# Fitting a minibinder to a DUF1488 family protein

The surface covered here runs from a short stretch of helix into a loop, with exposed aromatic side chains and arginines nearby. It belongs to a DUF1488 family protein from an unclassified Caballeronia, and the sequence may represent just one domain. The binder is a helical, 70-residue miniprotein.

Target: MELPINQPPLRLTKRGVEFSVMRNNQSIACVMKIEALQQFFWLEPSAADQRILRCFLDGRARIFAVAERKTPICSDNSILLTAKDFRRH

Starting binder: PPRPPASRRDRRRFLRLVRRHSRRGFSPAAIVPVLQRAFTVATFRAVAEALGARSPIEAVEEGLRRLARQ

The two are predicted to dock like this:
């Protein structure tokens, strides 16, 4: 499968949904844990891969916003999004 | 037709399940999948809307707050 040049690929792996955000003209690798999708984005248990990716895409505006807020705090080249990152406080 | 609001029966059943699992020591995060198996997505969303919650976990947390007031 070929992806558009201007869009990073989405991949579902055992770690969760892998995606990228930009920080200071750098691409930063991110992983969205499945439990965060379940708790905050209405993903049902035992969902098929295509459903998981659809769930992520439907919520992408909020997910990217949370990831981008996390980039200044992270000292390494990767970001993990867990359920804690979507709590109100 | 528009999605019907959560019935009184569905709201009562929701709170009963939240209470039951909370008393068994389940965290709110552990209660979410129990409710996802007990209700269709549409019903769970309708109950969450009736509670003023916009996610599964927020609906469980609001359920717990309401139970604590009883």
């Amino acid at each position: 499968m070929e992806l558009p040049i201007n869009q990073p690929p989405l991949r579902l792996t055992k770690r969760g949904v892998e995606f990228s955000v930009m920080r200071n003209n750098q691409s930063i690798a991110c992983v969205m844990k499945i439990e965060a999708l379940q708790q905050f984005f209405w993903l049902e248990p035992s969902a098929a891969d295509q459903r998981i990716l659809r769930c992520f895409l439907d919520g992408r505006a909020r997910i990217f916003a949370v990831a981008e807020r996390k980039t200044p705090i992270c000292s390494d080249n990767s970001i993990l999004l867990t359920a804690k990152d979507f709590r109100r406080h | 037709p528009p999605r019907p609001p959560a019935s009184r029966r569905d709201r009562r059943r929701f709170l009963r399940l939240v209470r039951r699992h909370s008393r068994r020591g389940f965290s709110p995060a552990a209660i979410v999948p129990v409710l996802q198996r007990a209700f269709t997505v549409a019903t769970f969303r309708a109950v969450a809307e009736a509670l003023g919650a916009r996610s599964p976990i927020e609906a469980v947390e609001e359920g717990l707050r309401r139970l604590a007031r009883q």

Every structure and outcome below is a computed prediction, and none comes from a laboratory measurement. A script picks the changes, always to the binder, and each design is compared with the incumbent, the best one so far.

## Design 1: P56V

Q: What does P56V do in the binder's fourth helix?

A: It brings a large predicted loss. Binder Pro56 rests against target Gln39, Phe40 and Trp42, whereas the valine version cannot be placed on the target with confidence. Proline's compact ring may both fit the aromatic surface and help start the helix. The starting design remains the incumbent.

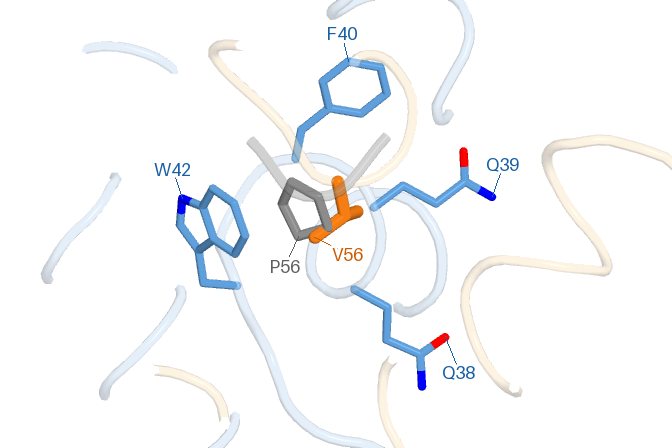
P56V beside target Gln38, Gln39, Phe40 and Trp42, with the old side chain gray, the new one orange and target residues blue. Only one of the repeated predictions is pictured each time, with dashes for its possible hydrogen bonds; the text counts only contacts that most of the models share.

## Design 2: R54E/R66I

Q: How does R54E/R66I, in a loop and the fourth helix, fare?

A: Predicted affinity increases. Binder Arg54 sits near the like-charged target Arg62, while Glu54 forms a salt bridge with target Arg88 and a backbone hydrogen bond to Trp42. Position 66 has no steady target contact either way. Replacing repulsion with attraction is the likelier explanation, though neither change is tested alone. Both carry forward.

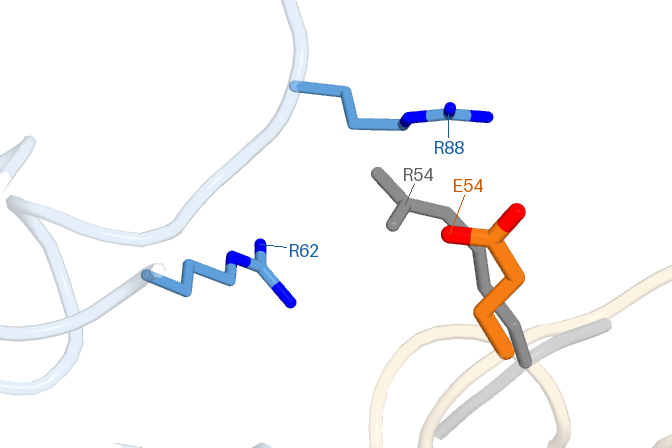
R54E with target Arg62 and Arg88.

## Design 3: E61R

Q: What follows from E61R in the fourth helix?

A: The design underperforms badly in silico. Binder Glu61 makes a salt bridge with target Arg87, which the new arginine only grazes. The reversal probably costs an attraction while adding positive charge to an already positive neighborhood. Glu61 stays.

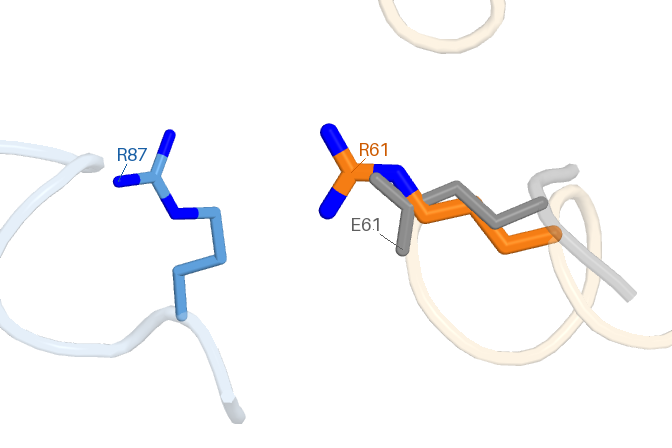
E61R with target Arg87.

## Design 4: A29S/Q36Y

Q: What about A29S/Q36Y, both in the second helix?

A: The pair outperforms the incumbent in silico. Binder Tyr36 keeps the glutamine's hydrogen bonds to the backbone of target Gln38 and Leu43, and extends its packing from Pro45 to Leu43 and Glu44. Binder Val41 now reaches target Glu44 too, while Ser29, like alanine, just brushes target Gln39. The broad tyrosine ring plausibly explains the gain, but is not isolated here. Both changes are kept.

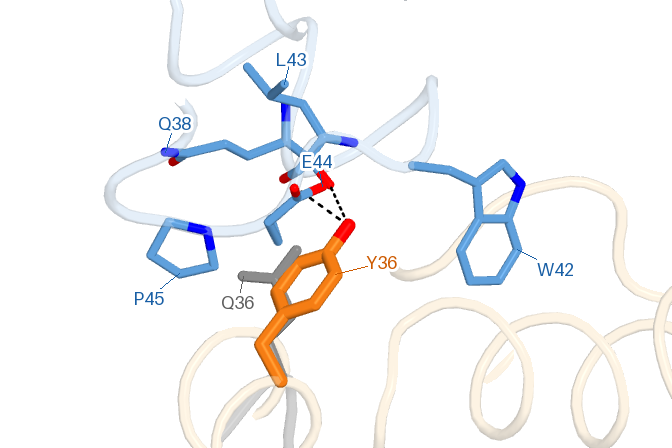
Q36Y with target Gln38, Trp42, Leu43, Glu44 and Pro45.

## Design 5: A48T

Q: How does the third helix take A48T?

A: The change is predicted to be harmless, with no clear gain. Binder Thr48 lies against target Trp42 just as alanine does. Binder Val41 loses touch with target Glu44, and binder Glu54 loses its backbone hydrogen bond to target Trp42, at no evident net cost. The incumbent keeps Ala48.

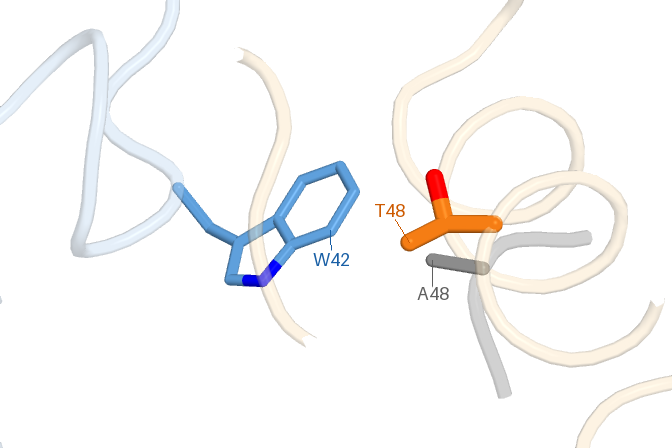
A48T with target Trp42.

## Design 6: Y36K/R45I

Q: What happens with Y36K/R45I, across the second and third helices?

A: Predicted affinity decreases sharply, and no reliable bound arrangement emerges. The pair removes binder Tyr36 from the target's Leu43–Pro45 stretch and binder Arg45 from target Trp42. Lysine lacks tyrosine's flat face and isoleucine lacks arginine's reach, so either could be responsible. Neither is kept.

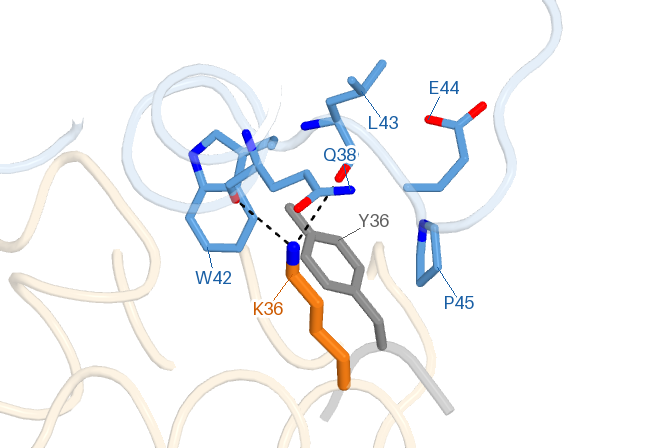
Y36K with target Gln38, Trp42, Leu43, Glu44 and Pro45.

## Design 7: I57F

Q: Where does I57F, in the fourth helix, leave the design?

A: It gives a predicted gain. Binder Phe57 preserves the backbone-to-backbone hydrogen bond with target Gln39 and the packing against Gln39 and Phe40, and also reaches Arg87. Target Gln39 picks up a backbone hydrogen bond from binder Ser29 and contact with binder Val32. The larger ring seems to bridge the target's aromatic patch and the arginine beside it. This is the new incumbent.

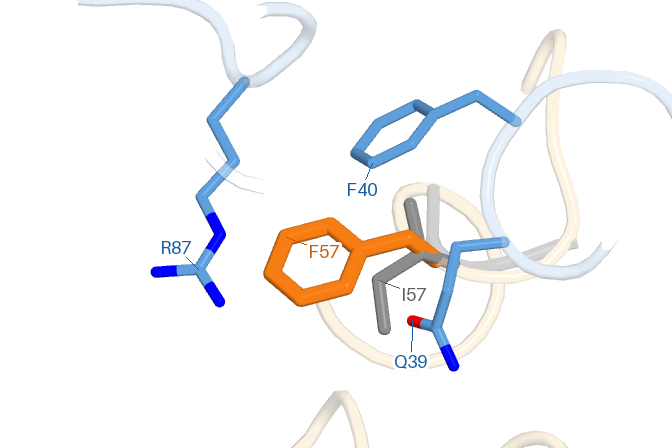
I57F with target Gln39, Phe40 and Arg87.

## Design 8: E54D/F57V

Q: What is the effect of E54D/F57V, in the loop and fourth helix?

A: The result is a predicted loss. Binder Asp54 lacks the backbone hydrogen bond to target Trp42 and only skims Phe40 and Trp42. Binder Val57 keeps its backbone bond to target Gln39, but its packing shrinks to Phe40. Binder Ser29 and Glu61 gain polar contacts with target Gln39 and Arg87 respectively, apparently too little to offset the shorter side chains. The incumbent stands.

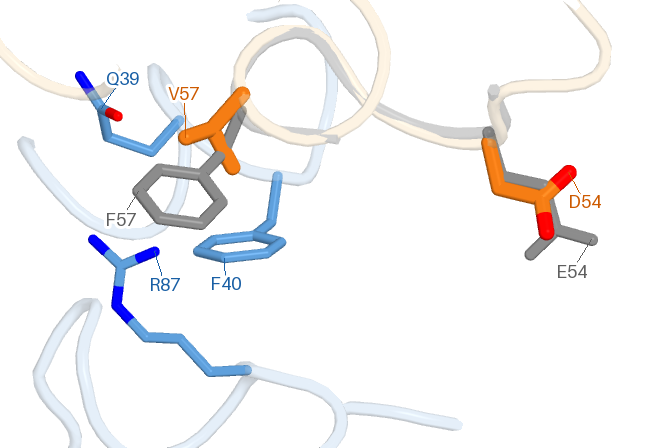
E54D/F57V with target Gln39, Phe40 and Arg87.

## Design 9: Y36Q/F57L

Q: How does Y36Q/F57L, in the second and fourth helices, compare?

A: It falls far below the incumbent in silico. Both positions keep their hydrogen bonds, but binder Gln36 packs only against target Pro45, and binder Leu57 only against target Phe40. Binder Glu54 also loses its backbone bond to target Trp42. This suggests that the surface covered by the rings matters beyond the hydrogen bonds, although their shares cannot be separated. Both rings stay.

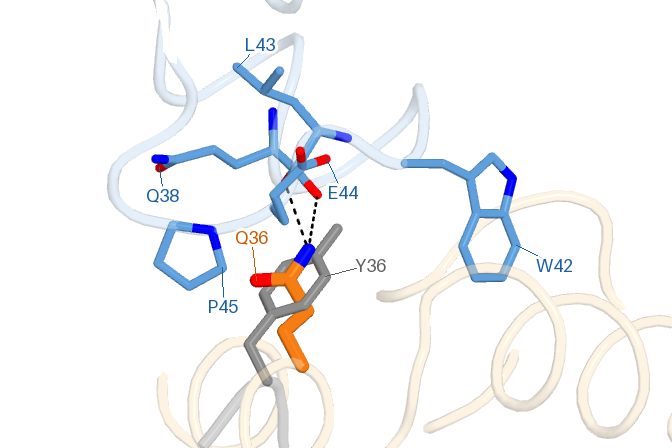
Y36Q with target Gln38, Trp42, Leu43, Glu44 and Pro45.

## Design 10: V41Y

Q: What comes of V41Y in the third helix?

A: Predicted affinity is essentially unchanged. Binder Tyr41 retains valine's contact with target Glu44, leans on Trp42, and hydrogen-bonds to the Trp42 backbone and to Arg51. Binder Tyr36 meanwhile slips off target Gln38. The contacts do not explain why these additions bring no gain. Val41 remains.

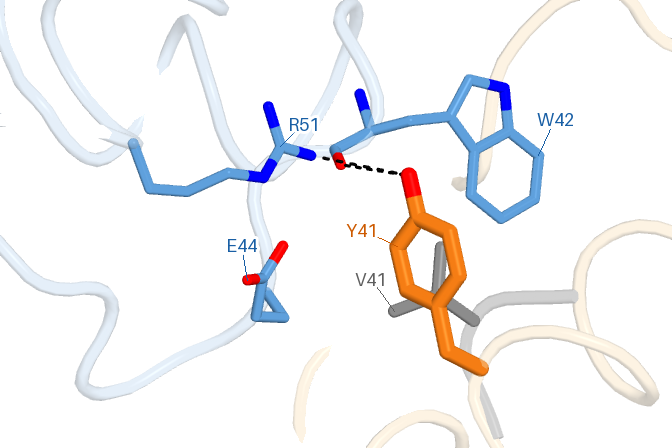
V41Y with target Trp42, Glu44 and Arg51.

## Design 11: V32Y/E58G

Q: What does V32Y/E58G do in the second and fourth helices?

A: The pair is predicted to be very harmful. Binder Tyr32 extends valine's packing from target Gln39 to Gln38, but binder Gly58 gives up the salt bridge to target Arg88. Binder Ser29 loses its backbone bond to target Gln39, and binder Tyr36 pulls away from target Gln38 and Leu43. The new ring may crowd its neighbors, or glycine may loosen the helix. Both changes are dropped.

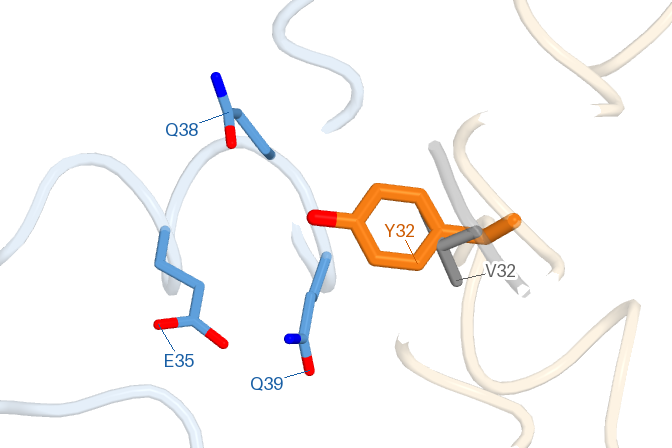
V32Y with target Glu35, Gln38 and Gln39.

## Design 12: R45A/P56E

Q: And R45A/P56E, in the third and fourth helices?

A: A steep predicted loss follows, leaving the binder's position uncertain. Binder Arg45 and Pro56 both contact target Trp42 in the incumbent. Alanine offers much less surface, and glutamate would put a charge against aromatic rings. Design 1 suggests that losing the proline could be enough by itself. The incumbent holds.

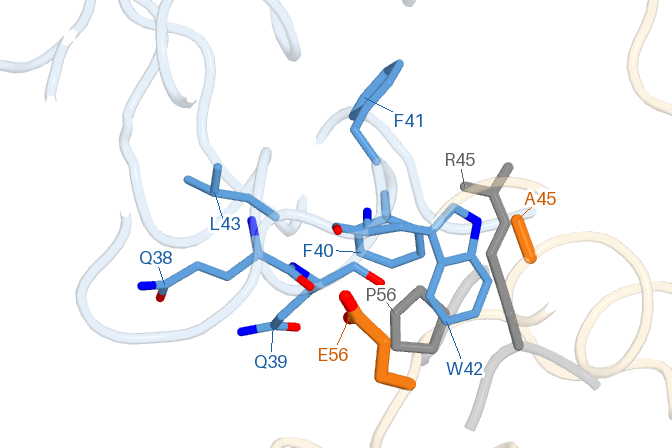
R45A/P56E with target Gln38 through Leu43.

## Design 13: Y36I

Q: What does Y36I alone do in the second helix?

A: Predicted affinity decreases. Binder Ile36 cannot make tyrosine's hydrogen bonds to the backbone of target Gln38 and Leu43, and touches only Pro45. A short, branched hydrocarbon appears to cover too little of this site. Tyr36 is retained.

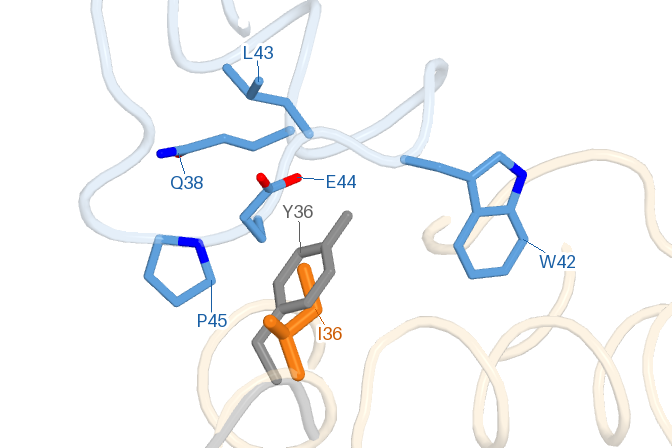
Y36I with target Gln38, Trp42, Leu43, Glu44 and Pro45.

## Design 14: Y36L/F57Y

Q: How does the combination Y36L/F57Y perform?

A: It roughly ties with the incumbent in silico. Binder Leu36 loses the hydrogen bonds and the packing on target Leu43 and Glu44, but still touches Gln38 and Pro45. Binder Tyr57 reproduces phenylalanine's contacts, and binder Val41 gains target Trp42. The hydrogen bonds at 36 thus look dispensable in this setting, perhaps because other packing compensates. Neither change is adopted.

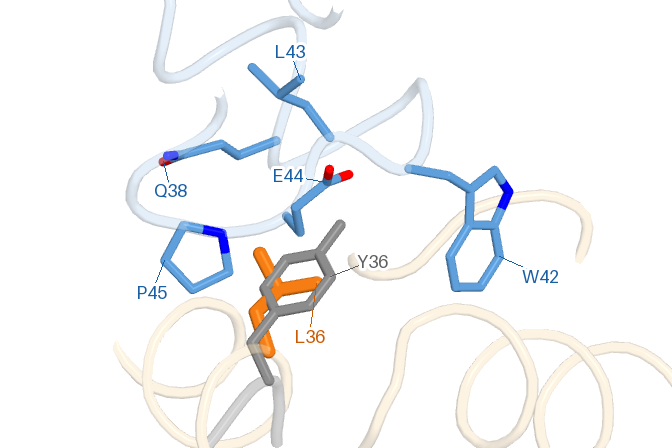
Y36L with target Gln38, Trp42, Leu43, Glu44 and Pro45.

## Design 15: Y36R/F57Y

Q: What about Y36R/F57Y at the same positions?

A: This pair underperforms in silico. Binder Arg36 hydrogen-bonds to the target backbone as tyrosine does, yet packs only against Pro45, and binder Val41 leaves target Glu44. Binder Tyr57 adds a hydrogen bond to target Arg87, while binder Glu58 gains contact with target Phe40 and a salt bridge to Arg62. Since Design 14 also carries Tyr57, the arginine is the likely liability. The incumbent is unchanged.

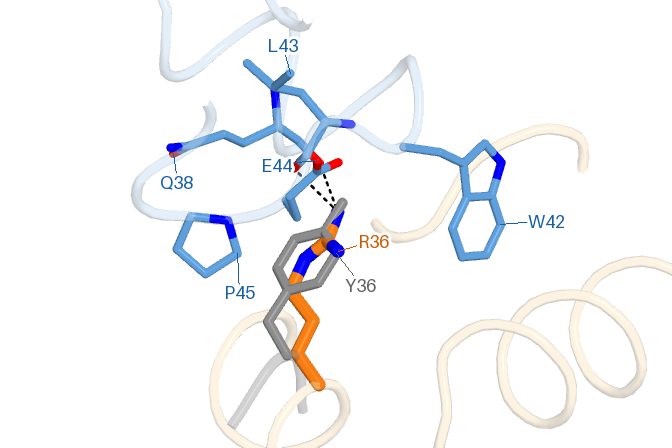
Y36R with target Gln38, Trp42, Leu43, Glu44 and Pro45.

## Design 16: S55T/E58D

Q: What results from S55T/E58D, where the loop meets the fourth helix?

A: The pair is predicted to be neutral. Binder Thr55 sits against target Phe40 as serine does, while the shorter Asp58 loses the salt bridge to target Arg88. That bridge may therefore contribute little, and its loss alone is unlikely to explain Design 11. Ser55 and Glu58 stay.

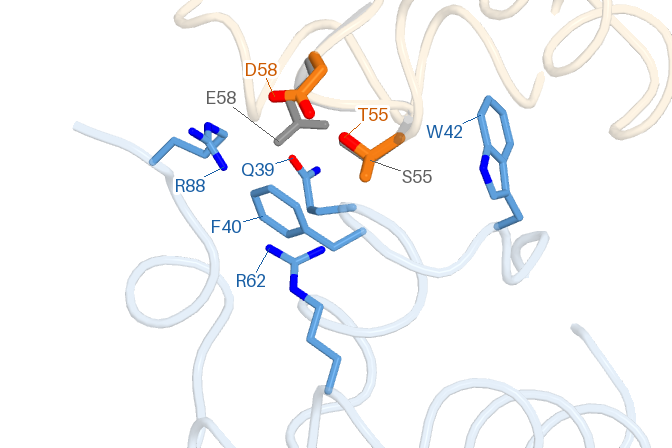
S55T/E58D with target Gln39, Phe40, Trp42, Arg62 and Arg88.

## What this target wants

The best overall is Design 7, which carries A29S/Q36Y/R54E/I57F/R66I. It far outperforms the starting binder in silico, and its interface is predicted with confidence.

Final binder: PPRPPASRRDRRRFLRLVRRHSRRGFSPSAIVPVLYRAFTVATFRAVAEALGAESPFEAVEEGLRILARQ

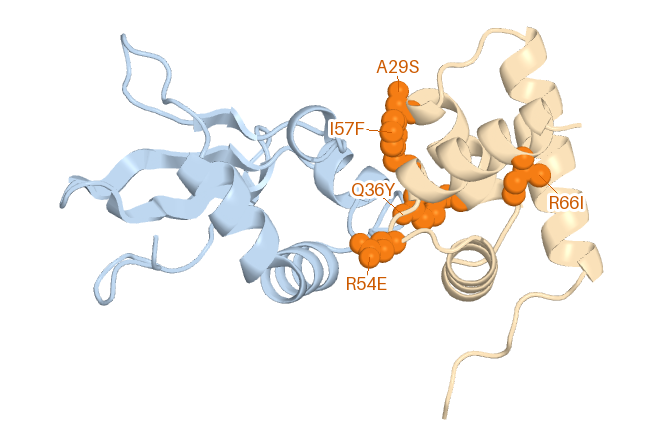
The whole final complex, with the target pale blue, the binder pale orange and side chains that differ from the start as orange spheres.

The predictions favor close packing along target Gln38 to Pro45. Binder Pro56 sits at the center, against target Gln39, Phe40 and Trp42, while binder Phe44, Arg45 and Ala48 also cover that tryptophan. Binder position 57 favors an aromatic ring reaching from target Phe40 to Arg87: phenylalanine, or possibly tyrosine. Position 36 favors tyrosine, which combines broad packing with hydrogen bonds to the target backbone, although leucine keeps pace when paired with Tyr57.

Near the target's arginines, the predictions favor glutamate over arginine at binder position 61 and probably at 54, even though neither makes a salt bridge in the final model. Binder positions 41, 48, 55 and 58 accept some variation without a gain.

The predictions argue against replacing binder Pro56, putting isoleucine or arginine at 36, or adding positive charge at 61. Smaller aliphatic residues at 57, lysine at 36, substitutions at 45, tyrosine at 32 and glycine at 58 also deserve caution, though their losses are seen only alongside other changes.